The target is D-inositol 3-phosphate glycosyltransferase.

Target sequence: MRPADPLHVALSMLTLVPGGMGGSETYARALAAQLGGAAGLDVTAFVPRTAAGFSAGLREVVVDSVRGGGSTGRRITTLAAASLHGRTIRSAMSGADVVHYPFTVTVPRPAKRQAGVQSLLDVQHLELPHMFGRAELLYRRHFYEGAAKTADAVVTISEFAKRRMVELLGIDPDRIHVAHLGVDMDRYTPNLGPRENFVLYPARGWAHKNHARLIQAMAILRRDRPELRLVLTGGALDTLGDLPDWVDRRGLVSSEELLGLYRSAAALAFPSLYEGFGLPPLEAMASGCPAAVSNAGSIPEVCGDAAVVFDPMEPESIAAGIARAIDDGERLSAGGMAQAARFTWESCRDAHITAYRRAIEQH

Starting minibinder sequence: SDEERRATIRARVDALNEFLSNLSGDLVDEIRAQAQEIRDLVDNDDDLDDDDFDDIFTRLHYLEMAAFISFAGAR

This is the structural model for those sequences.
């Protein structure tokens, strides 16, 4: 590839369901924005009709024959339809050197001359299979794991996830590229002033988010800090049942409200048992919020020395970590902002470009 | 080998339709419609190349998977 010729990239987003994909959507949107002005690239996004406009800043081709969404069975019939129209879709992509699938499923397959790049952000379905229905496990085995074995390159979001893919799937580590996610430092702005007397945990009410042990830890802390409150945000919090009166279960909140909570909380507690990356600790750190975090998954890799790390299986360890984060808050706030600044969407983009070029060289 | 692949595809479409024969609903109707498109291609297009057959086998496999995942417990 000559340096003067642009690298032609097709972003195939045919399985995108707008508003329903959470962190994958955040990733893909931020990547598209970063690719859209990058020197030396010519990028076209291919989206289903229901996601038209998703890739603002890129040339976008709407694929009318693909509808996206629905039950596992309906998602598979959508992929079946895309496979039959593969010649037409591949013809529309025919100028690309590489086809990248930021939503993991590599349909339609790239043409023989084109390199294929899969984003596989984690292998949670292999780590926590009990969190998934039988149909979704079969779907992921075929479409996630199968694609990872045949792609020229796999992009993931942490060294933790890369290690787990090598261990659990046997993928050649030279084919796996780590692209850490970014935090928008213009959005998550610091508060260096006084903080309110509450601990914040933004997470869905899922079992591996470990709310139960956090509540036990807060009860321990409250023996010496009786006015300390816990604020929970996120969906599905009703699944937690009855909670003590010192727990403020806010549910889903606006982006502006969440930023206000990050800026005013005495500390973020992040007791998750599994994360592919862990954006909330970075968002808190960018906002000047001291963080106490789990030693699990990718979390220590993302937080470095800028957060207090605890054993999430031990309520006493969680409690001690939160106490240290509060008591050492000024130092942790400064270190956290420096740590968060290391994670940029520009770096994420640059790692993807490296993966695209390596995929082409290895194809 | 062309005629062998076409015969295999026809047989698998027939088996899929038999699997669905006592089922109803929008998803069943969609699977039947896509299976019929496969049958029409195999019966009417003499110019299918190896890539076309790969696409057809892939599509058929996905329809079989969708049917099994969605309806195996209903049988």
């Amino acid at each position: 590839m000559r340096p003067a010729d642009p690298l032609h990239v097709a972003l195939s987003m045919l399985t995108l369901v707008p508003g329903g994909m959470g962190g994958s959507e955040t990733y893909a949107r931020a990547l598209a924005a970063q690719l859209g002005g990058a020197a030396g690239l010519d990028v076209t996004a291919f989206v289903p009709r229901t996601a038209a406009g998703f890739s603002a800043g890129l040339r976008e081709v709407v694929v009318d024959s693909v509808r996206g969404g629905g039950s596992t069975g309906r998602r598979i019939t959508t992929l079946a339809a895309a496979s039959l129209h593969g010649r037409t879709i591949r013809s529309a992509m025919s100028g690309a050197d590489v086809v990248h699938y930021p939503f993991t499923v590599t349909v339609p397959r790239p043409a023989k001359r084109q390199a294929g790049v899969q984003s596989l952000l984690d292998v949670q379905h292999l780590e926590l299979p009990h969190m998934f229905g039988r149909a979704e496990l079969l779907y992921r085995r075929h479409f996630y794991e199968g694609a990872a074995k045949t792609a020229d390159a796999v992009v993931t979001i942490s060294e933790f996830a890369k290690r787990r893919m090598v261990e659990l799937l046997g993928i050649d580590p030279d084919r796996i590229h780590v692209a850490h996610l970014g935090v928008d430092m213009d959005r998550y702005t610091p508060n260096l002033g006084p903080r309110e007397n509450f601990v914040l945990y933004p997470a869905r009410g899922w079992a591996h988010k470990n709310h139960a042990r956090l509540i036990q830890a807060m009860a321990i802390l409250r023996r010496d800090r009786p006015e300390l409150r816990l604020v929970l945000t996120g969906g599905a919090l009703d699944t937690l049942g009855d909670l003590p009166d010192w727990v403020d279960r806010r549910g889903l909140v606006s982006s502006e409200e969440l930023l206000g909570l990050y800026r005013s909380a005495a500390a973020l507690a992040f007791p998750s048992l599994y994360e592919g990356f862990g954006l909330p600790p970075l968002e808190a750190m960018a906002s000047g919020c001291p963080a106490a975090v789990s030693n699990a998954g990718s979390i220590p890799e993302v937080c470095g020395d800028a957060a207090v790390v605890f054993d999430p299986m031990e309520p006493e360890s969680i409690a001690a970590g939160i106490a240290r984060a509060i008591d050492d808050g000024e130092r942790l706030s400064a270190g956290g902002m420096a740590q968060a600044a290391r994670f940029t969407w520009e770096s994420c983009r640059d790692a993807h470009i490296t993966a695209y070029r390596r995929a082409i060289e290895q194809h | 080998s062309d005629e062998e692949r076409r015969a295999t595809i026809r047989a698998r479409v027939d088996a899929l339709n038999e699997f669905l024969s006592n089922l109803s609903g929008d998803l069943v109707d969609e699977i039947r419609a896509q299976a019929q498109e496969i049958r029409d291609l195999v019966d009417n297009d003499d110019d299918l190349d190896d890539d076309d057959f790969d696409d057809i086998f892939t599509r058929l496999h996905y329809l079989e998977m969708a049917a099994f995942i969605s309806f195996a417990g209903a049988r």

All structures here were computed, and every effect on binding was judged from a predicted interface rather than measured.

The first step made the mutation D55T in the binder's third helix, and the modelled interface deteriorated. Asp55 had formed salt bridges with the target's Arg90 and Arg109, while the threonine variant could not be placed on the target with confidence. Threonine has no negative charge to offer those arginines, which probably explains the loss. The starting sequence remained the working design.

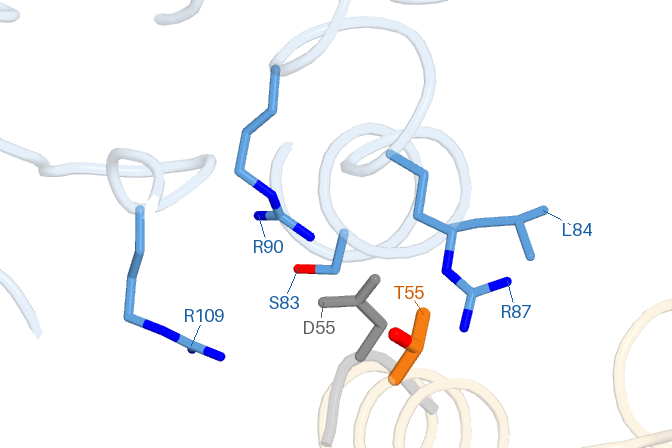
D55T is shown with the old side chain in gray, the new one in orange, and target residues, including Arg87, Arg90 and Arg109, in blue. Dashes in these pictures mark polar contacts in a single prediction; only those that persist from model to model count as bonds in the text.

Next came D54L and I69Q together, and the modelled interface worsened. Within helix 3, Asp54 had only grazed the target's Arg109, whereas Ile69 had rested against its Ala135 and Leu138. No reliable pose emerged for the variant. Putting polar glutamine on that nonpolar patch is a plausible cause, although the effects of the two mutations could not be separated.

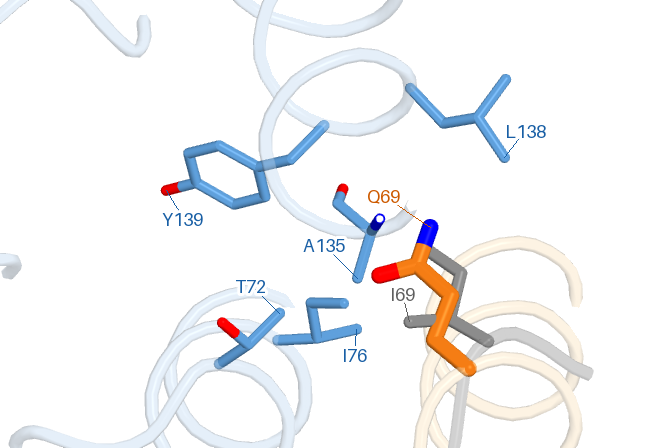
I69Q appears beside target residues Ile76, Ala135, Leu138 and Tyr139.

With R59L, also in helix 3, the predicted interface deteriorated. The binder's Arg59 had hydrogen-bonded to the backbone of target Ala80 while lying against Ala80 and Leu84. Leucine might seem suited to such nonpolar neighbors, yet the variant's placement was uncertain. Its branched side chain may have fitted poorly, giving up the hydrogen bond with nothing in return.

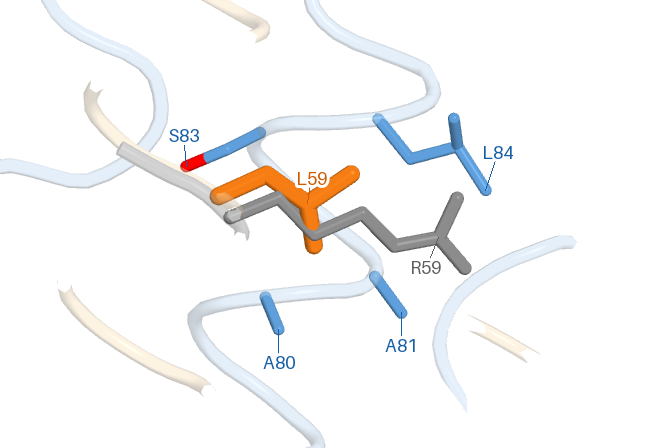
R59L is drawn with Ala80, Ala81, Ser83 and Leu84 of the target.

Pairing L41F with Y62R made the modelled interface worse. Leu41, in the binder's second helix, had scarcely reached target Leu84. Tyr62, in the third, had nestled among the target's Ile76, Leu79, Ala80, Val107, His142 and Phe143. The variant had no dependable pose. Replacing an aromatic ring with a charge in this largely hydrophobic setting seems the likelier problem, though neither mutation was tested alone.

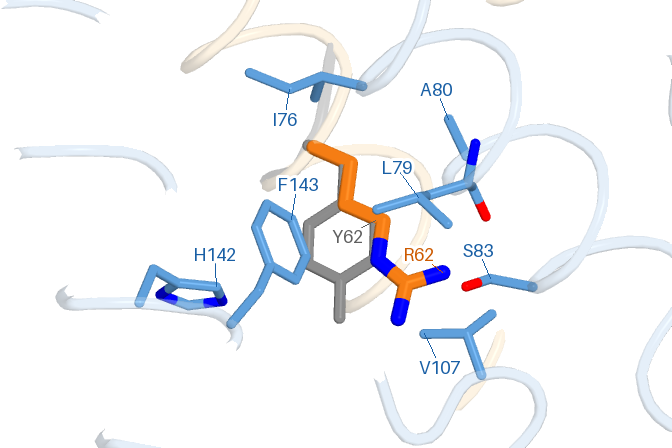
Y62R, overlaid on the working design's pose, is shown among target residues including Leu79, Ala80, Val107 and Phe143.

The following step tried I69R by itself, and the modelled interface declined. The binder's isoleucine had covered target Ala135 and Leu138, and with arginine there the prediction settled on no clear arrangement. Read alongside the earlier glutamine variant, this suggests that the patch prefers a hydrophobic partner to a polar or charged one.

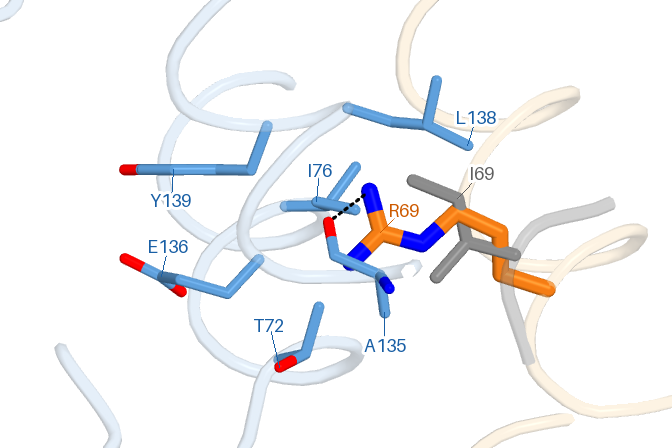
I69R is seen near the target's Ala135, Glu136, Leu138 and Tyr139.

When D55N was combined with Y62E, the modelled interface deteriorated. Asparagine resembles the binder's Asp55 in shape but lacks the charge that had paired with target Arg90 and Arg109. Glutamate, meanwhile, put a charge where the Tyr62 ring had met hydrophobic target residues. Either could account for the lack of a convincing pose, and the working design was still the starting sequence.

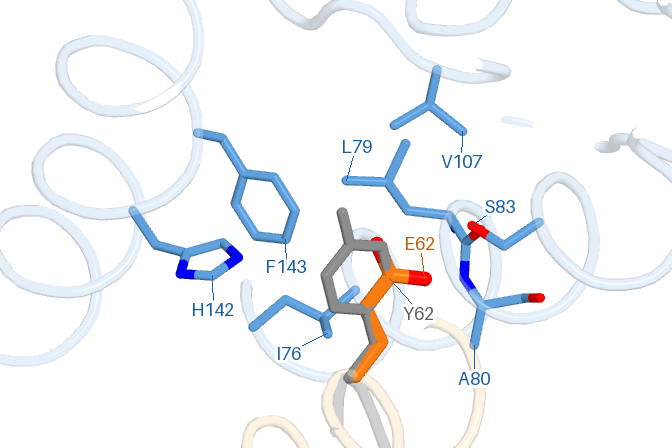
Y62E is superimposed on the working design's pose, with target Ile76, Leu79, Val107, His142 and Phe143 around it.

The pair E30D and H61E came next, and the modelled interface improved. In helix 2, Glu30 had simply leaned on target Thr77. The shorter Asp30 hydrogen-bonded to that threonine and formed a salt bridge with target Arg74. In helix 3, Glu61 lay against target His142 as His61 had, while binder Ala66 lost touch with target Gly73.

A better-positioned carboxylate at position 30 is the most visible explanation, but Glu61 may also have contributed. Both mutations entered the working design.

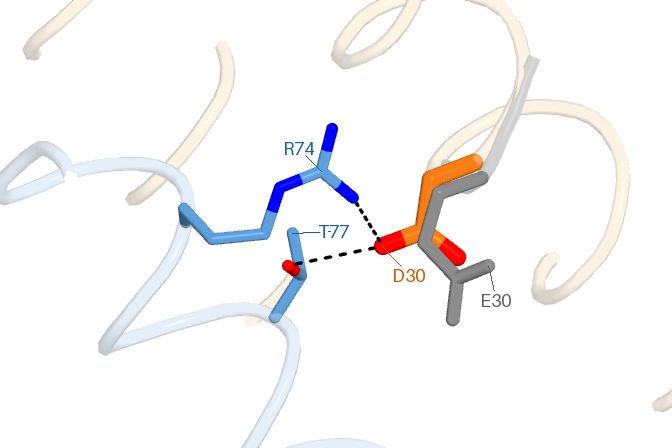
E30D is pictured with the target's Arg74 and Thr77.

On this new background, Y62E and L63R caused the modelled interface to deteriorate sharply. The binder's Tyr62 had been in contact with target Leu79, Ala80 and Phe143, and its neighbor Leu63 with Ala80. The variant could not be positioned reliably. Charged groups are costly to remove from water, so both replacements probably suited this nonpolar surface badly.

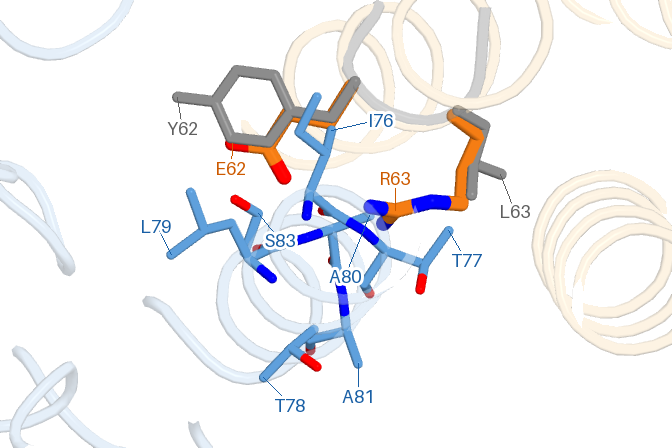
Y62E and L63R are laid onto the working design's pose beside target residues including Ile76, Leu79 and Ala80.

A step combining D30Y with A66S left the predicted interface much worse. Tyrosine could not reproduce the salt bridge between binder Asp30 and target Arg74, and it may have disrupted the hydrogen bond to Thr77. Serine added a hydroxyl where binder Ala66 had sat against target Ile76. With no trustworthy pose and no separate tests, the share owed to each mutation stayed unclear.

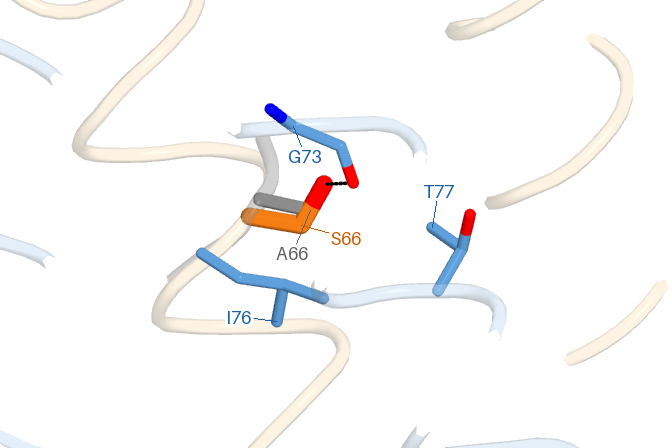
A66S is shown next to Gly73, Ile76 and Thr77 of the target.

Q34L and T58L were then introduced together, and the modelled interface deteriorated badly. From helix 2, Gln34 had hydrogen-bonded to the backbone of target Thr77 and Ala81, while Thr58 in helix 3 had touched target Ser83. Leucine's side chain cannot form hydrogen bonds, so a polar anchor may have been lost. The variant's placement was too uncertain to confirm this, and position 58 could also have mattered.

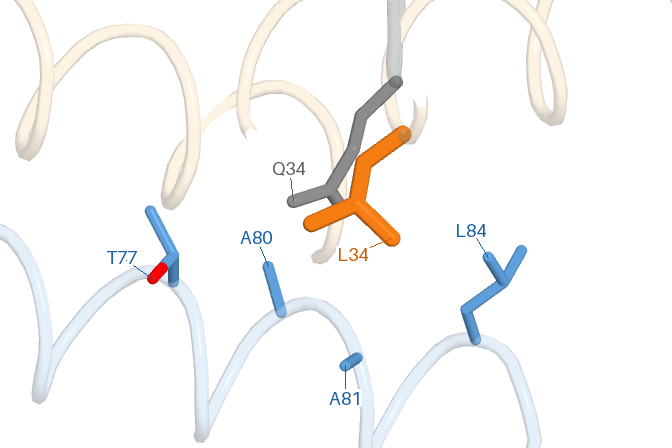
Q34L appears with target residues Thr77, Ala80, Ala81 and Leu84.

After D52Q, the modelled interface was essentially unchanged. Asp52, in helix 3, had formed a salt bridge with target Arg87, and glutamine stayed against that arginine without the charge pairing. This salt bridge therefore looked more dispensable than those of binder Asp55. The mutation was not kept.

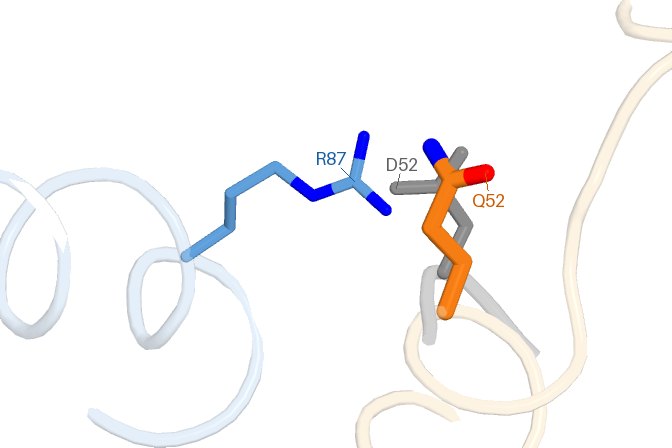
D52Q is drawn alongside the target's Arg87.

Making D55W and I69V at once brought a steep deterioration in the modelled interface. Bulky, neutral tryptophan replaced the binder aspartate that had engaged target Arg90 and Arg109, and valine shortened the side chain facing target Ala135 and Leu138. No clear binding arrangement was predicted. The lost charge fits the earlier results at position 55, though a cost from valine could not be excluded.

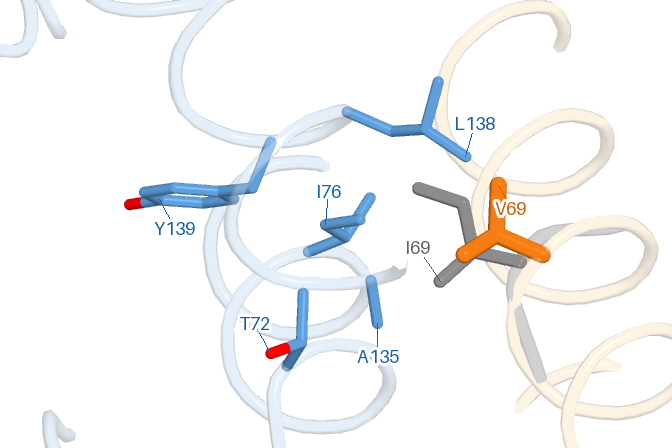
I69V, placed on the working design's pose, is seen with target Ile76, Ala135, Leu138 and Tyr139.

The single mutation R59K improved the modelled interface. Like the arginine before it, binder Lys59 hydrogen-bonded to the backbone of target Ala80 and lay against Ala80 and Leu84. Lysine keeps the positive charge with a smaller tip, but the unchanged contacts do not explain the gain. It joined Asp30 and Glu61 in the working design.

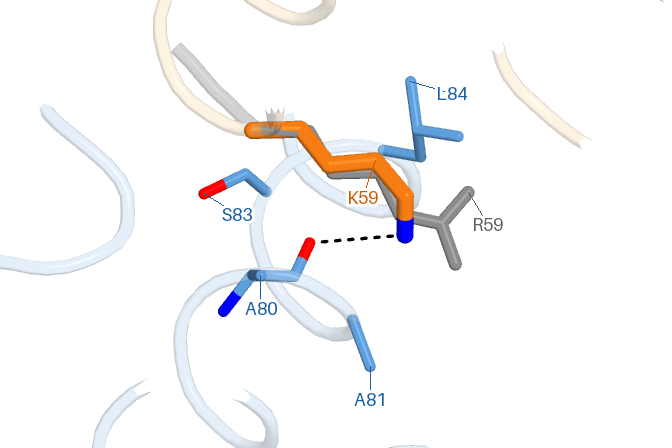
R59K is pictured among the target's Ala80, Ala81, Ser83 and Leu84.

With D26P in helix 2, the modelled interface held about level. Asp26 had only brushed target Arg74, and proline made no consistent contact with the target. Elsewhere, binder Asp55 picked up a hydrogen bond to the backbone of target Arg87, with no evident net benefit. Position 26 appeared peripheral, and the working design kept its aspartate.

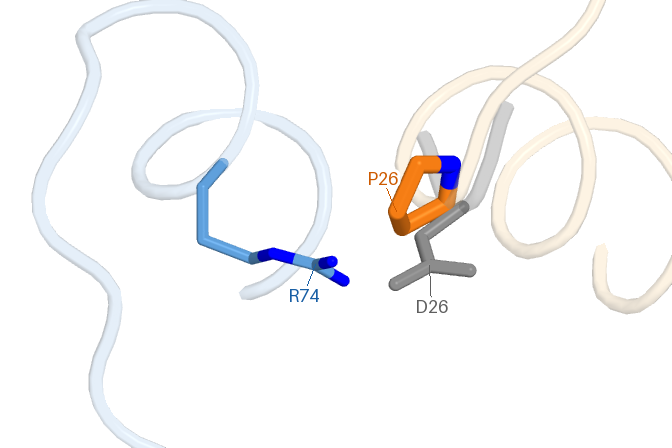
D26P is shown with target residue Arg74.

Position 59 changed again with K59P, and the modelled interface improved greatly. Proline gave up the hydrogen bond to target Ala80 but sat against Ala80, Ser83 and Leu84. Helix 2 gained contacts as well: binder Gln34 now met target Ala80, and binder Glu37 and Ile38 met target Leu84. A salt bridge between binder Asp54 and target Arg109 disappeared.

Proline often disrupts helices, but here its compact ring may have let both binder helices settle closer to the target. Hydrophobicity alone seems an inadequate explanation, since leucine had fared poorly at the same position. Pro59 was carried forward.

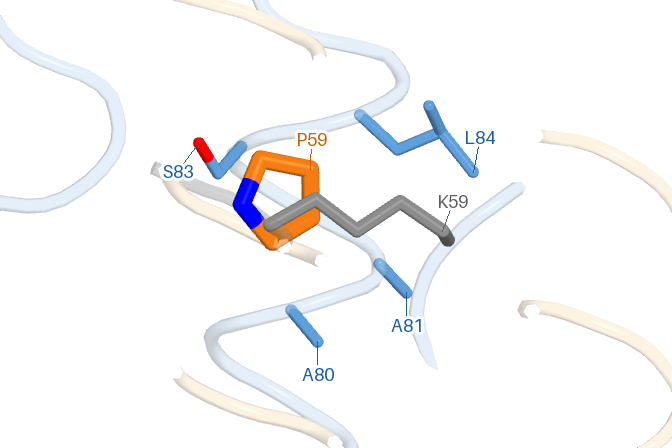
K59P appears beside Ala80, Ala81, Ser83 and Leu84 of the target.

L27K and E37L, both in helix 2, made the modelled interface far worse. Leu27 had spread across target Gly73, Arg74 and Thr77, whereas lysine touched only Arg74, bringing like charges near each other. Leu37 kept the contact with target Leu84 but lost the hydrogen bond that Glu37 had made to target His85. Binder Gln34 also slipped away from target Ala80. Either mutation could have driven the decline, and neither was retained.

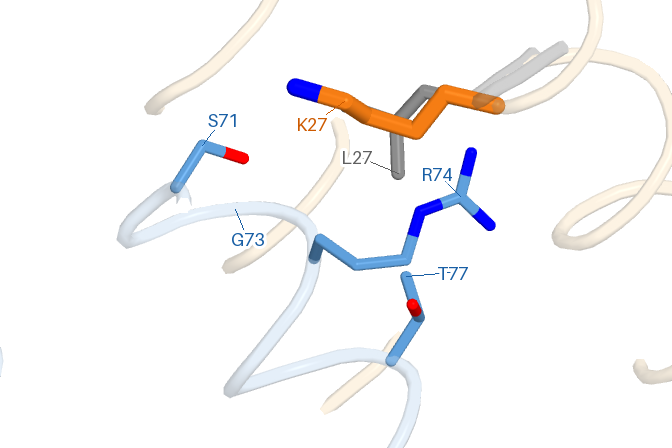
L27K is drawn with the target's Ser71, Gly73, Arg74 and Thr77.

The best design overall carried E30D, H61E and R59P, with the proline reached by way of lysine. Its interface was predicted with confidence and was much improved over that of the starting design.

Final sequence: SDEERRATIRARVDALNEFLSNLSGDLVDDIRAQAQEIRDLVDNDDDLDDDDFDDIFTPLEYLEMAAFISFAGAR

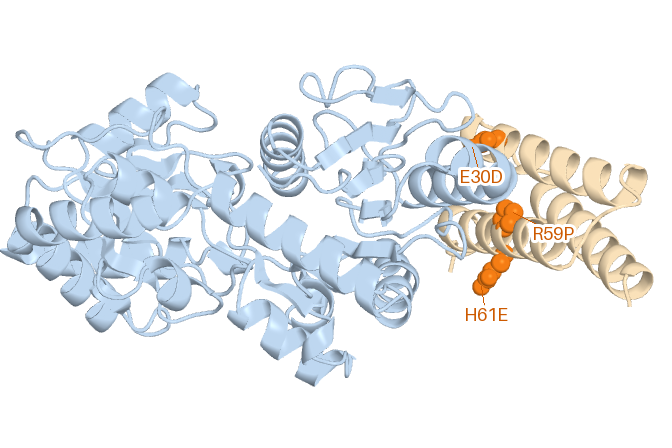
The whole final complex is shown with the target in pale blue, the binder in pale orange, and side chains that differ from the start as orange spheres.

For this target, the predictions favored a binder that lays two helices along the helical stretch from Gly73 to Arg90, with a largely nonpolar center. On helix 3, that meant aromatic Tyr62 against target Leu79, Ala80, Val107 and Phe143, supported by binder Leu63, Met65 and Ala66, with hydrophobic Ile69 covering target Ala135 and Leu138. At binder position 59, facing target Ala80, Ser83 and Leu84, compact proline did best, followed by lysine, arginine and then leucine.

Around that center, the predictions favored acidic side chains facing the target's arginines, especially Asp55 for Arg90 and Arg109, and probably Asp30 for Arg74, although it arrived together with Glu61. On helix 2, paired mutations also pointed toward keeping nonpolar Leu27 and the hydrogen-bonding Gln34 and Glu37. Binder positions 26 and 52 tolerated the replacements tried. The changes to avoid, as modelled, were removing the charge at position 55, putting charged or polar groups on the hydrophobic face at 62, 63 or 69, and trading helix 2's hydrogen bonds for nonpolar bulk.